# Mutating a nanobody against phosphonoacetate hydrolase

Target, phosphonoacetate hydrolase: MEVKDSNGNLLNDGDSVTVIKDLKVRGSSGVIKRGTMVRNIRLTDFEGEVEGKVEKTMMVLKTEFLKKA

Starting nanobody: QLQLVESGGGLVQAGGSLRLSCTASGSADRMGWFRQGPGKEREFVAYIPIADGKTYYADSVKGRFTISRDNAKNTLYLQMNSLKSEDTAVYYCAADILLGDVYMRVWGKGTRVTVSS

Here is the predicted structure of the unmutated complex.
């Protein structure tokens, strides 16, 4: 199984990505802004998702919203 | 705040079986198991979305491990059969809570499984 960013570029454990649009976070007053970098990602067995830490919180992000840095 | 409590770990001989449990203090949208072996990074084991119940497994455990969930008890199970020494690890329960466009991932403290030959 291959995990690809929004442009079709291959993603691997340890890669960095940037967010390509503002992502809403319910229960917080903010968003994850377009351009935010998420370092040291981890792949799951799900196509289209990666795990990464954003502002001290571990999150699962959809790769359709990500670009390989 | 959601809390996850794992149990069921222990010492077992190769070829044996163990059943792990993870009780959640509240609702989650997806739950799964990860593990971290000695000197290794944490890796995905199995996963189950609450809504559709479709199960997902790492290739290394397919056919040997079965994930299941008791929704009434907020409890996630991992049945581990035909255990190998390579399965020795701390097993972590994880839960995903949907927050708009992202999931927040919450981790349990882990339960140790040791497989001896």
């Amino acid at each position: 199984m291959e995990v690809k960013d929004s442009n079709g570029n291959l993603l691997n454990d340890g890669d960095s990505v940037t967010v390509i649009k503002d992502l809403k976070v319910r229960g917080s007053s903010g968003v994850i802004k377009r351009g935010t970098m998420v370092r040291n990602i981890r792949l799951t067995d799900f196509e289209g998702e990666v795990e990464g830490k954003v502002e001290k919180t571990m999150m699962v992000l959809k790769t359709e919203f990500l670009k390989k840095a | 705040q959601l809390q996850l409590v794992e149990s069921g770990g222990g010492l077992v001989q190769a070829g044996g079986s163990l059943r792990l449990s993870c009780t959640a203090s509240g609702s989650a949208d997806r739950m799964g198991w990860f593990r971290q072996g000695p000197g290794k990074e944490r890796e995905f084991v199995a996963y189950i979305p609450i809504a559709d119940g479709k199960t997902y497994y790492a290739d290394s455990v397919k056919g040997r491990f079965t994930i299941s969930r008791d929704n009434a008890k907020n409890t996630l199970y991992l049945q581990m059969n035909s255990l190998k020494s390579e399965d020795t690890a701390v097993y972590y329960c994880a839960a995903d809570i949907l927050l708009g466009d992202v999931y927040m991932r919450v981790w349990g403290k882990g339960t140790r499984v040791t497989v001896s030959s």

Residues are numbered sequentially along each chain, not by an antibody scheme. All structures and outcomes are computed predictions, untested by experiment.

The site comprised a target strand, T57 to K62, a loop around L23 to R26, and a patch where F46 lay among the acidic D45, E49 and E51. The nanobody's third binding loop, CDR3, made backbone hydrogen bonds to both strand and loop. Nanobody residues R30, F44, Y47 and Y56 faced the patch.

Trial 1. The double mutation V102E and Y103R scored far below the starting design. Within CDR3, V102 had rested against target L23, M59 and L61, while Y103 paired backbones with target V60. The variant could not be placed reliably. Charges probably suited this nonpolar surface poorly, although neither mutation could be blamed individually.

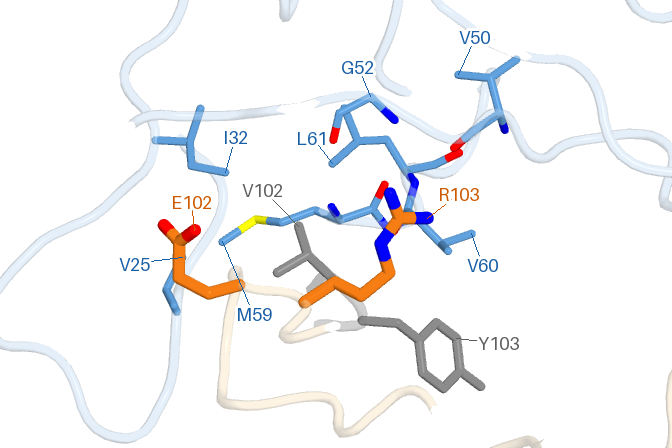
V102E and Y103R, overlaid on the earlier pose near target M59, V60 and L61, with old side chains gray, new ones orange and target residues blue. Only one of the repeated predictions is pictured each time, with dashes for its possible hydrogen bonds; the text follows the consensus of the predictions, so the two can differ.

Trial 2. V102Q alone was disfavored by the calculation. Valine's hydrophobic contacts gave way to an uncertain binding arrangement. In this version of CDR3, a longer, polar side chain may have been hard to accommodate.

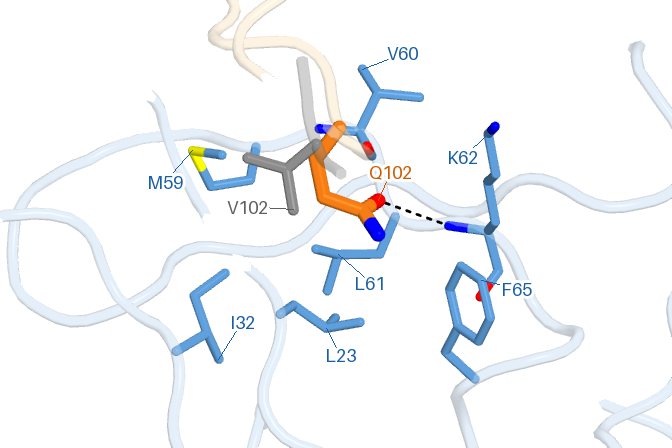
V102Q among target L23, I32, M59 and L61.

Trial 3. Y103F was predicted to be harmless but no improvement, and Y103 stayed. Phenylalanine preserved both the backbone hydrogen bond and the packing with target V60, suggesting that the tyrosine hydroxyl contributed little.

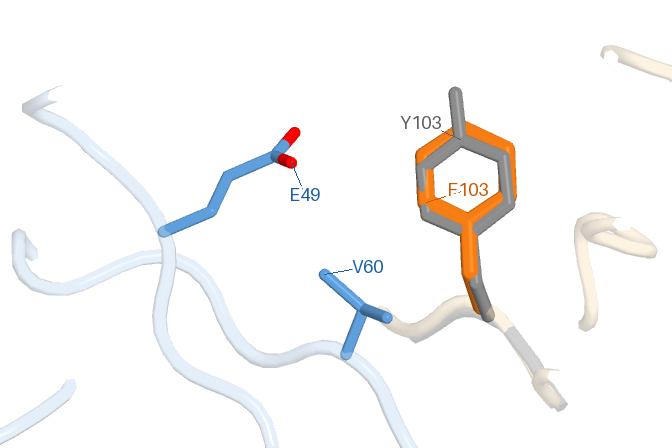
Y103F beside target E49 and V60.

Trial 4. With R30Y and R105K, the modelled interface deteriorated. R30 had formed a salt bridge with target E49, whereas tyrosine found no lasting partner. In CDR3, lysine still touched target V60 but lacked arginine's salt bridge to E51 and backbone bond to M58. Nanobody E41 and M104 also lost contacts, and the damage could not be apportioned between the mutations.

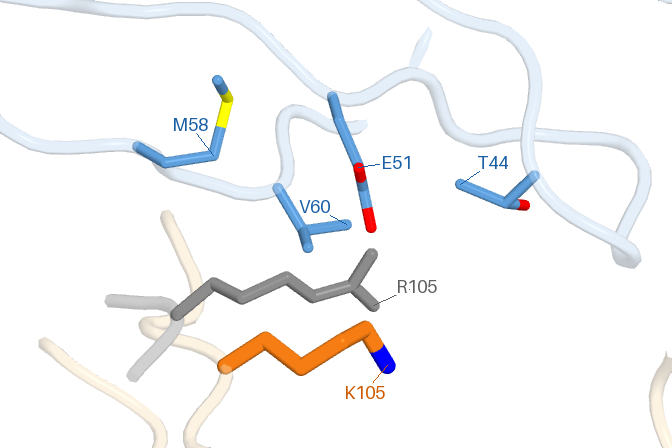
R105K near target T44, E51, M58 and V60.

Trial 5. M104D was predicted to diminish binding. This CDR3 methionine had leaned on target T57, and the aspartate variant had no dependable placement. A short, charged side chain may have been unable to cover the threonine.

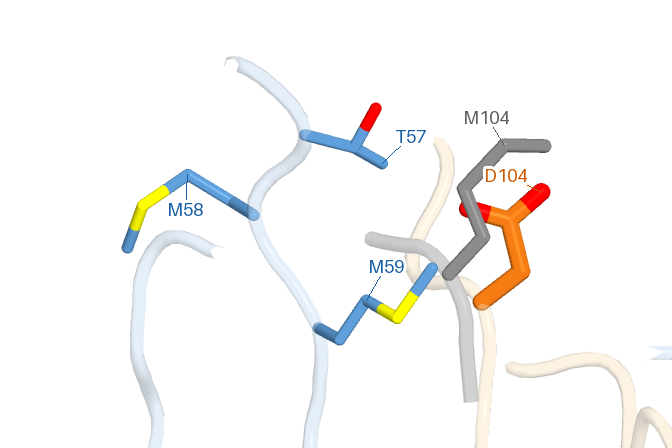
M104D beside target T57, M58 and M59.

Trial 6. R105Y scored below the starting design. Arginine had reached across target M58 and V60 and paired with E51, but tyrosine left the complex poorly defined. A rigid, neutral ring probably could not replace a flexible cation.

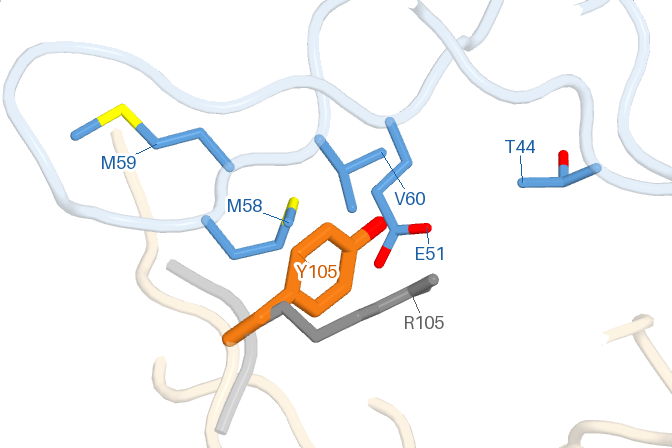
R105Y overlaid on the earlier pose, near target E51, M58 and V60.

Trial 7. M104Q was favored by the calculation, and the variant became the working design. Glutamine lay against target T57 as methionine had, and nanobody W107 gained a hydrogen bond to target E51. Unlike aspartate, glutamine is neutral and close to methionine in length, so it may have preserved the contact while letting its neighbors adjust.

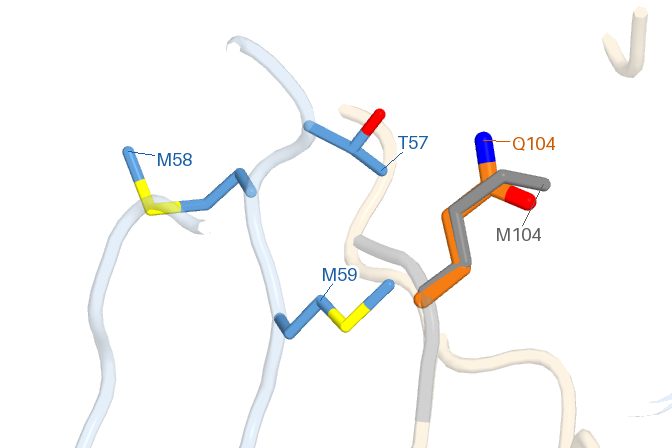
M104Q beside target T57, M58 and M59.

Trial 8. D101S was predicted to be harmful. Serine kept this CDR3 position's backbone pairing with target K24 and its contact with L23. It lost aspartate's packing against K24 and its additional hydrogen bond to that residue's backbone, probably for lack of reach.

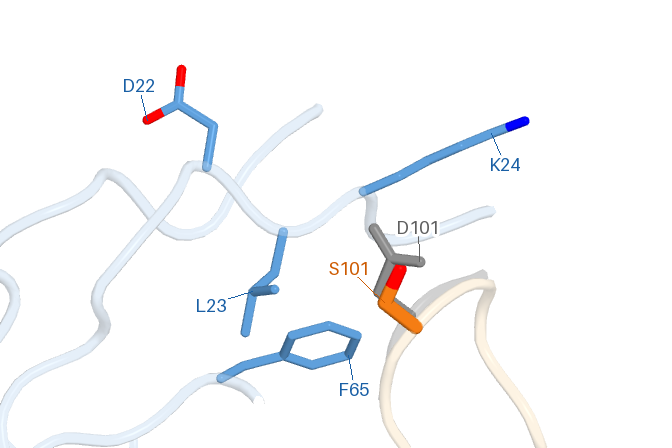
D101S near target L23 and K24.

Trial 9. L99I scored below the working design. Either residue at this CDR3 position touched target V25 and paired backbones with R26, so local contacts did not explain the result. Farther away, nanobody E41 approached target D13, a possible source of repulsion.

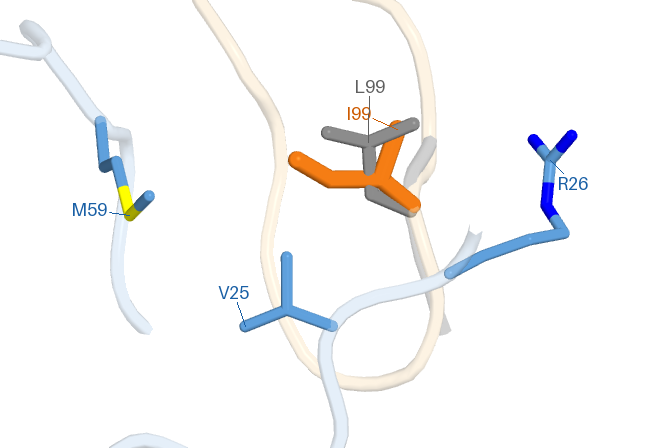
L99I near target V25, R26 and M59.

Trial 10. D101E scored about level with the working design and was not adopted. Glutamate retained aspartate's contacts with target L23 and K24 and added a salt bridge to K21. Nanobody R105 meanwhile lost its bridge to target E51, perhaps cancelling the gain.

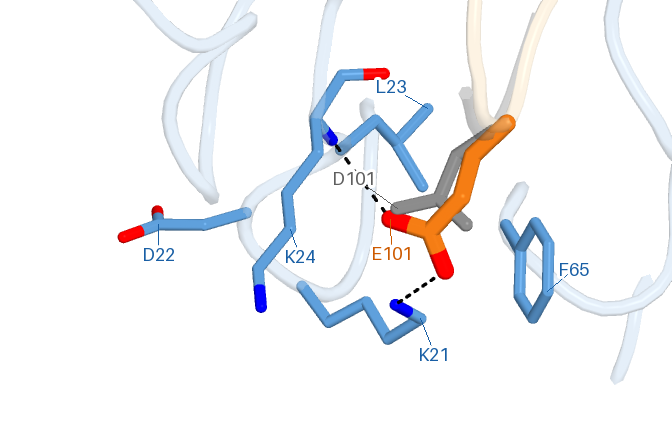
D101E near target K21, L23 and K24.

Trial 11. Y47N was predicted to boost binding and was carried forward. Tyrosine at this framework position had rested on target F46. Asparagine kept that contact and added a hydrogen bond to D45, its amide being a natural partner for a carboxylate. Nanobody F34 also settled against target D45, while R105 gave up target E51 and hydrogen-bonded to T44. These gains apparently outweighed bringing nanobody D96 near the like-charged D45.

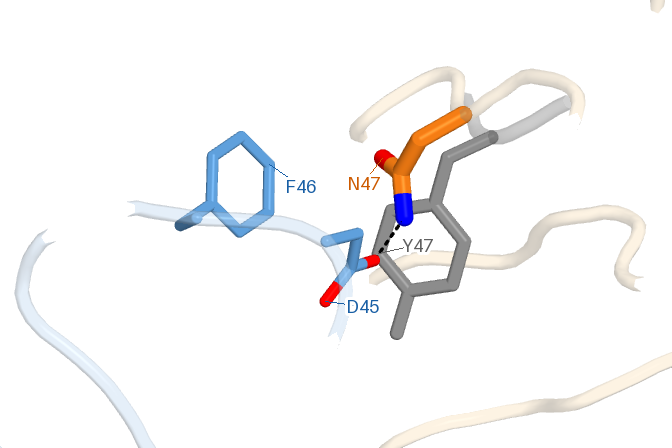
Y47N beside target D45 and F46.

Trial 12. R105Q was strongly disfavored. In the working design, arginine hydrogen-bonded to target T44, formed a salt bridge with D45 and lay along M58 and V60. No trustworthy arrangement emerged with glutamine, which can donate hydrogen bonds but offers the acidic patch no opposite charge.

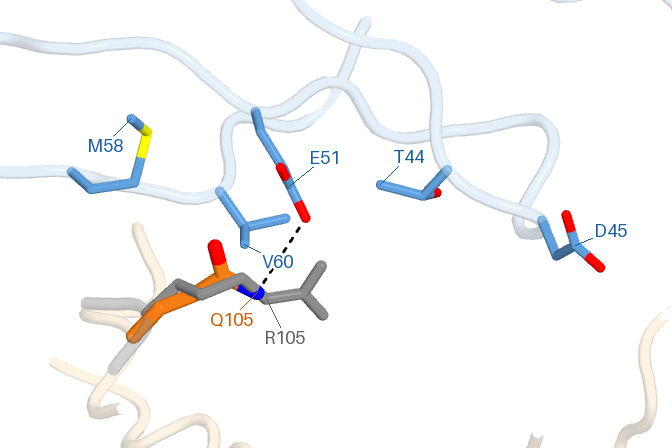
R105Q near target T44, D45, E51 and M58.

Trial 13. R105S was predicted to diminish binding sharply. Arginine's network across the target strand and patch was replaced by an unresolved complex. Serine lacks both charge and length, and either shortfall could have mattered.

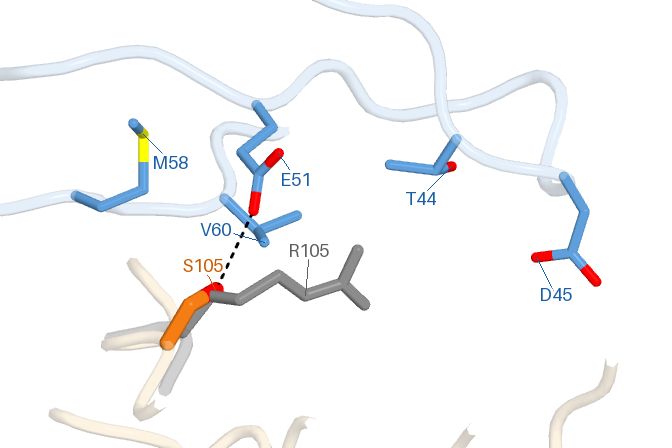
R105S near target T44, D45, M58 and V60.

Trial 14. Together, L99E and Y103L scored far below the working design. L99 had covered target V25 and Y103 had covered V60, but the variant's position was uncertain. A charge beside valine, the loss of the aromatic ring, or both may have been responsible.

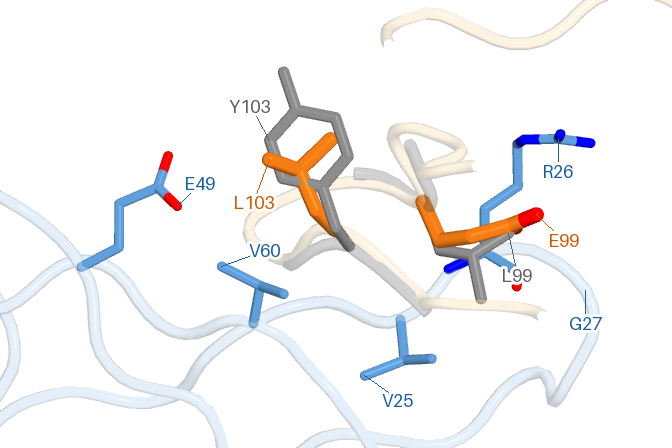
L99E and Y103L with target V25, R26 and V60.

Trial 15. With D96Y, the modelled interface deteriorated greatly. Tyrosine removed the negative charge near target D45 and reached V60. However, nanobody Q104 left target T57, and R105 traded target T44 and D45 for E51. A bulky ring at the base of CDR3 probably disturbed the loop more than the charge had.

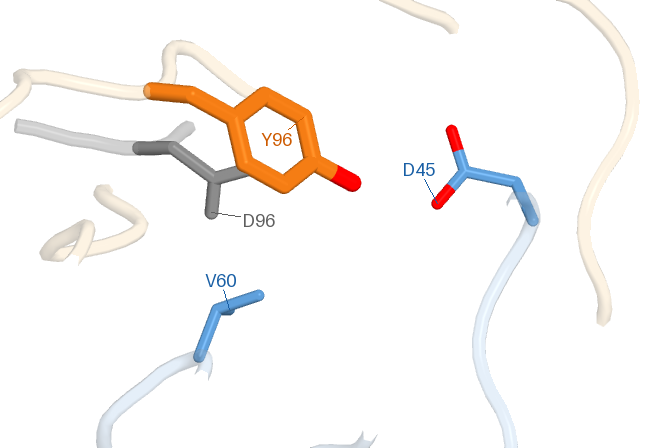
D96Y near target D45 and V60.

Trial 16. Q104L was disfavored by the calculation. Where glutamine had sat against target T57, leucine only grazed T57 and M58, and nanobody R105 exchanged target T44 for E51. Together with the other variants here, this suggested a preference for a longer, neutral side chain.

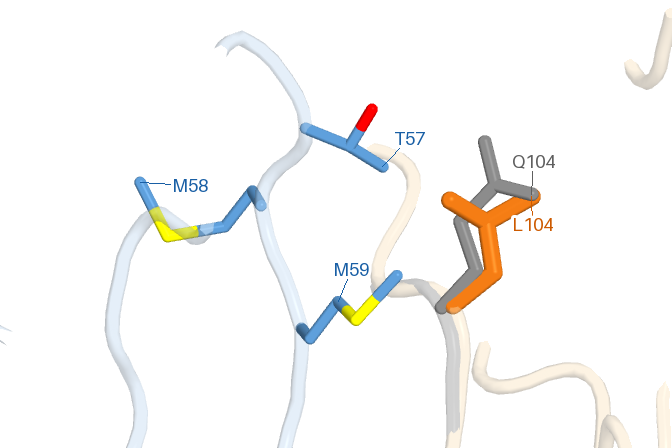
Q104L beside target T57, M58 and M59.

Trial 17. Y56F with D96F was predicted to be very harmful. F96 met target F46 and V60, but nanobody position 56 lost its hold on F46, and nanobody F34, L99 and Q104 all lost packing. The resemblance to D96Y pointed to bulk at position 96, although Y56F was never tried alone.

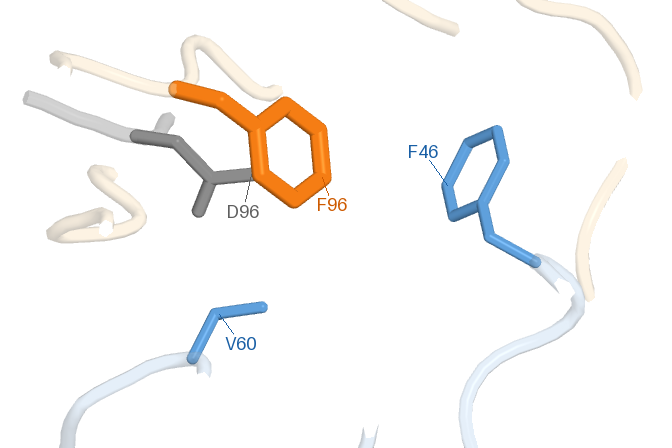
D96F beside target F46 and V60.

Trial 18. L98F with V102Q scored above the working design, and both were kept. L98 had no persistent contact by this stage, and F98 merely brushed target R26. Q102 gave up valine's contacts with target L23, V25 and M59, kept L61, reached I32 and hydrogen-bonded to the K24 backbone. Nanobody L99 now covered target M59, R105 regained target E51, and D101 met target F65 while losing its backbone pairing with K24. V102Q had been disfavored in trial 2, so its effect seemed to depend on L98F, the mutations adopted in between, or both.

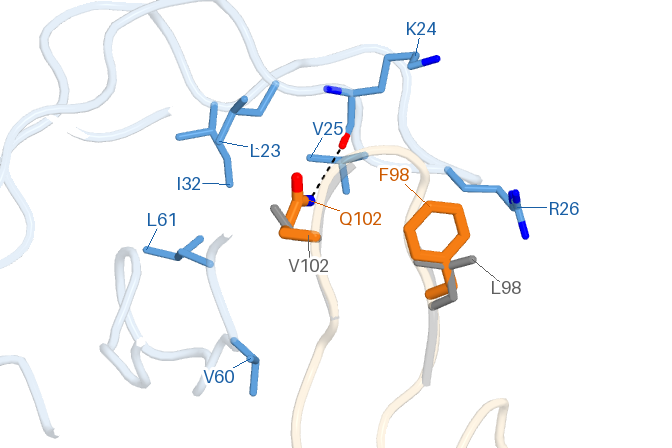
L98F and V102Q with target K24, R26, I32 and L61.

Trial 19. P49F was predicted to be helpful and was retained. Proline, at the start of the nanobody's second binding loop, had made no consistent contact. Phenylalanine lay against target F46, probably burying more of that aromatic ring.

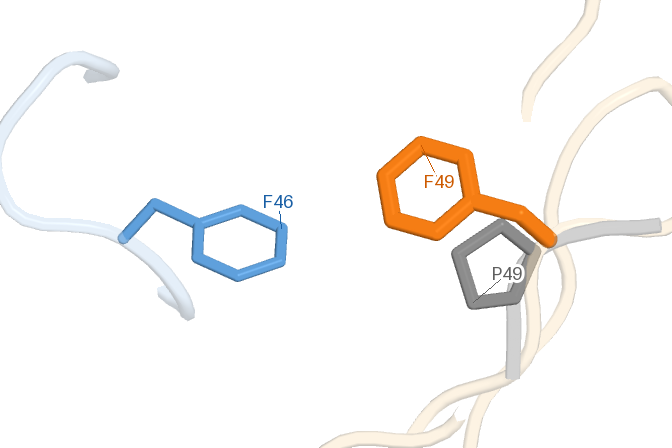
P49F beside target F46.

The best design combined Y47N, P49F, L98F, V102Q and M104Q. It scored far above the start, and its interface was predicted with confidence.

Final nanobody: QLQLVESGGGLVQAGGSLRLSCTASGSADRMGWFRQGPGKEREFVANIFIADGKTYYADSVKGRFTISRDNAKNTLYLQMNSLKSEDTAVYYCAADIFLGDQYQRVWGKGTRVTVSS

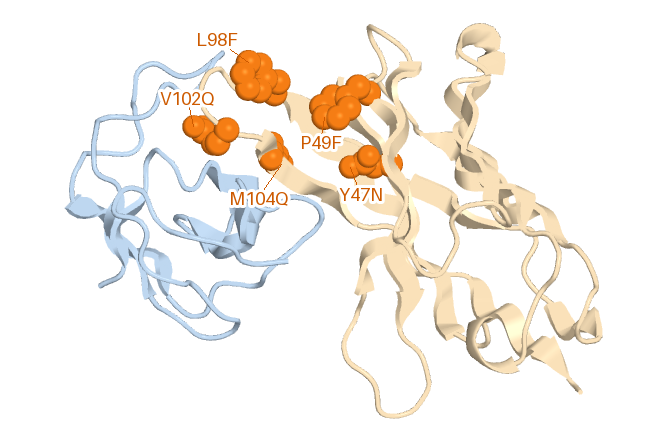
The final complex, with the target pale blue, the nanobody pale orange and the mutated side chains as orange spheres.

For this target, the predictions favored a CDR3 whose backbone bonded to target R26, M58 and V60. Its preferred side chains were leucine at 99, aspartate or glutamate at 101, an aromatic ring at 103, glutamine at 104 and, most clearly, arginine at 105, facing the acidic patch. Glutamine at 102 was favored only in the later design carrying F98. Outside CDR3, the calculation favored surrounding target F46 with nanobody R30, N47, F49 and Y56, with R30 and N47 also engaging the neighboring acids.

The predictions argued against replacing R105, shortening D101, or introducing isoleucine at 99, aspartate or leucine at 104, or an aromatic ring at 96. Double mutations that brought charges to the target's nonpolar surface around V25, M59 and V60 were also strongly disfavored.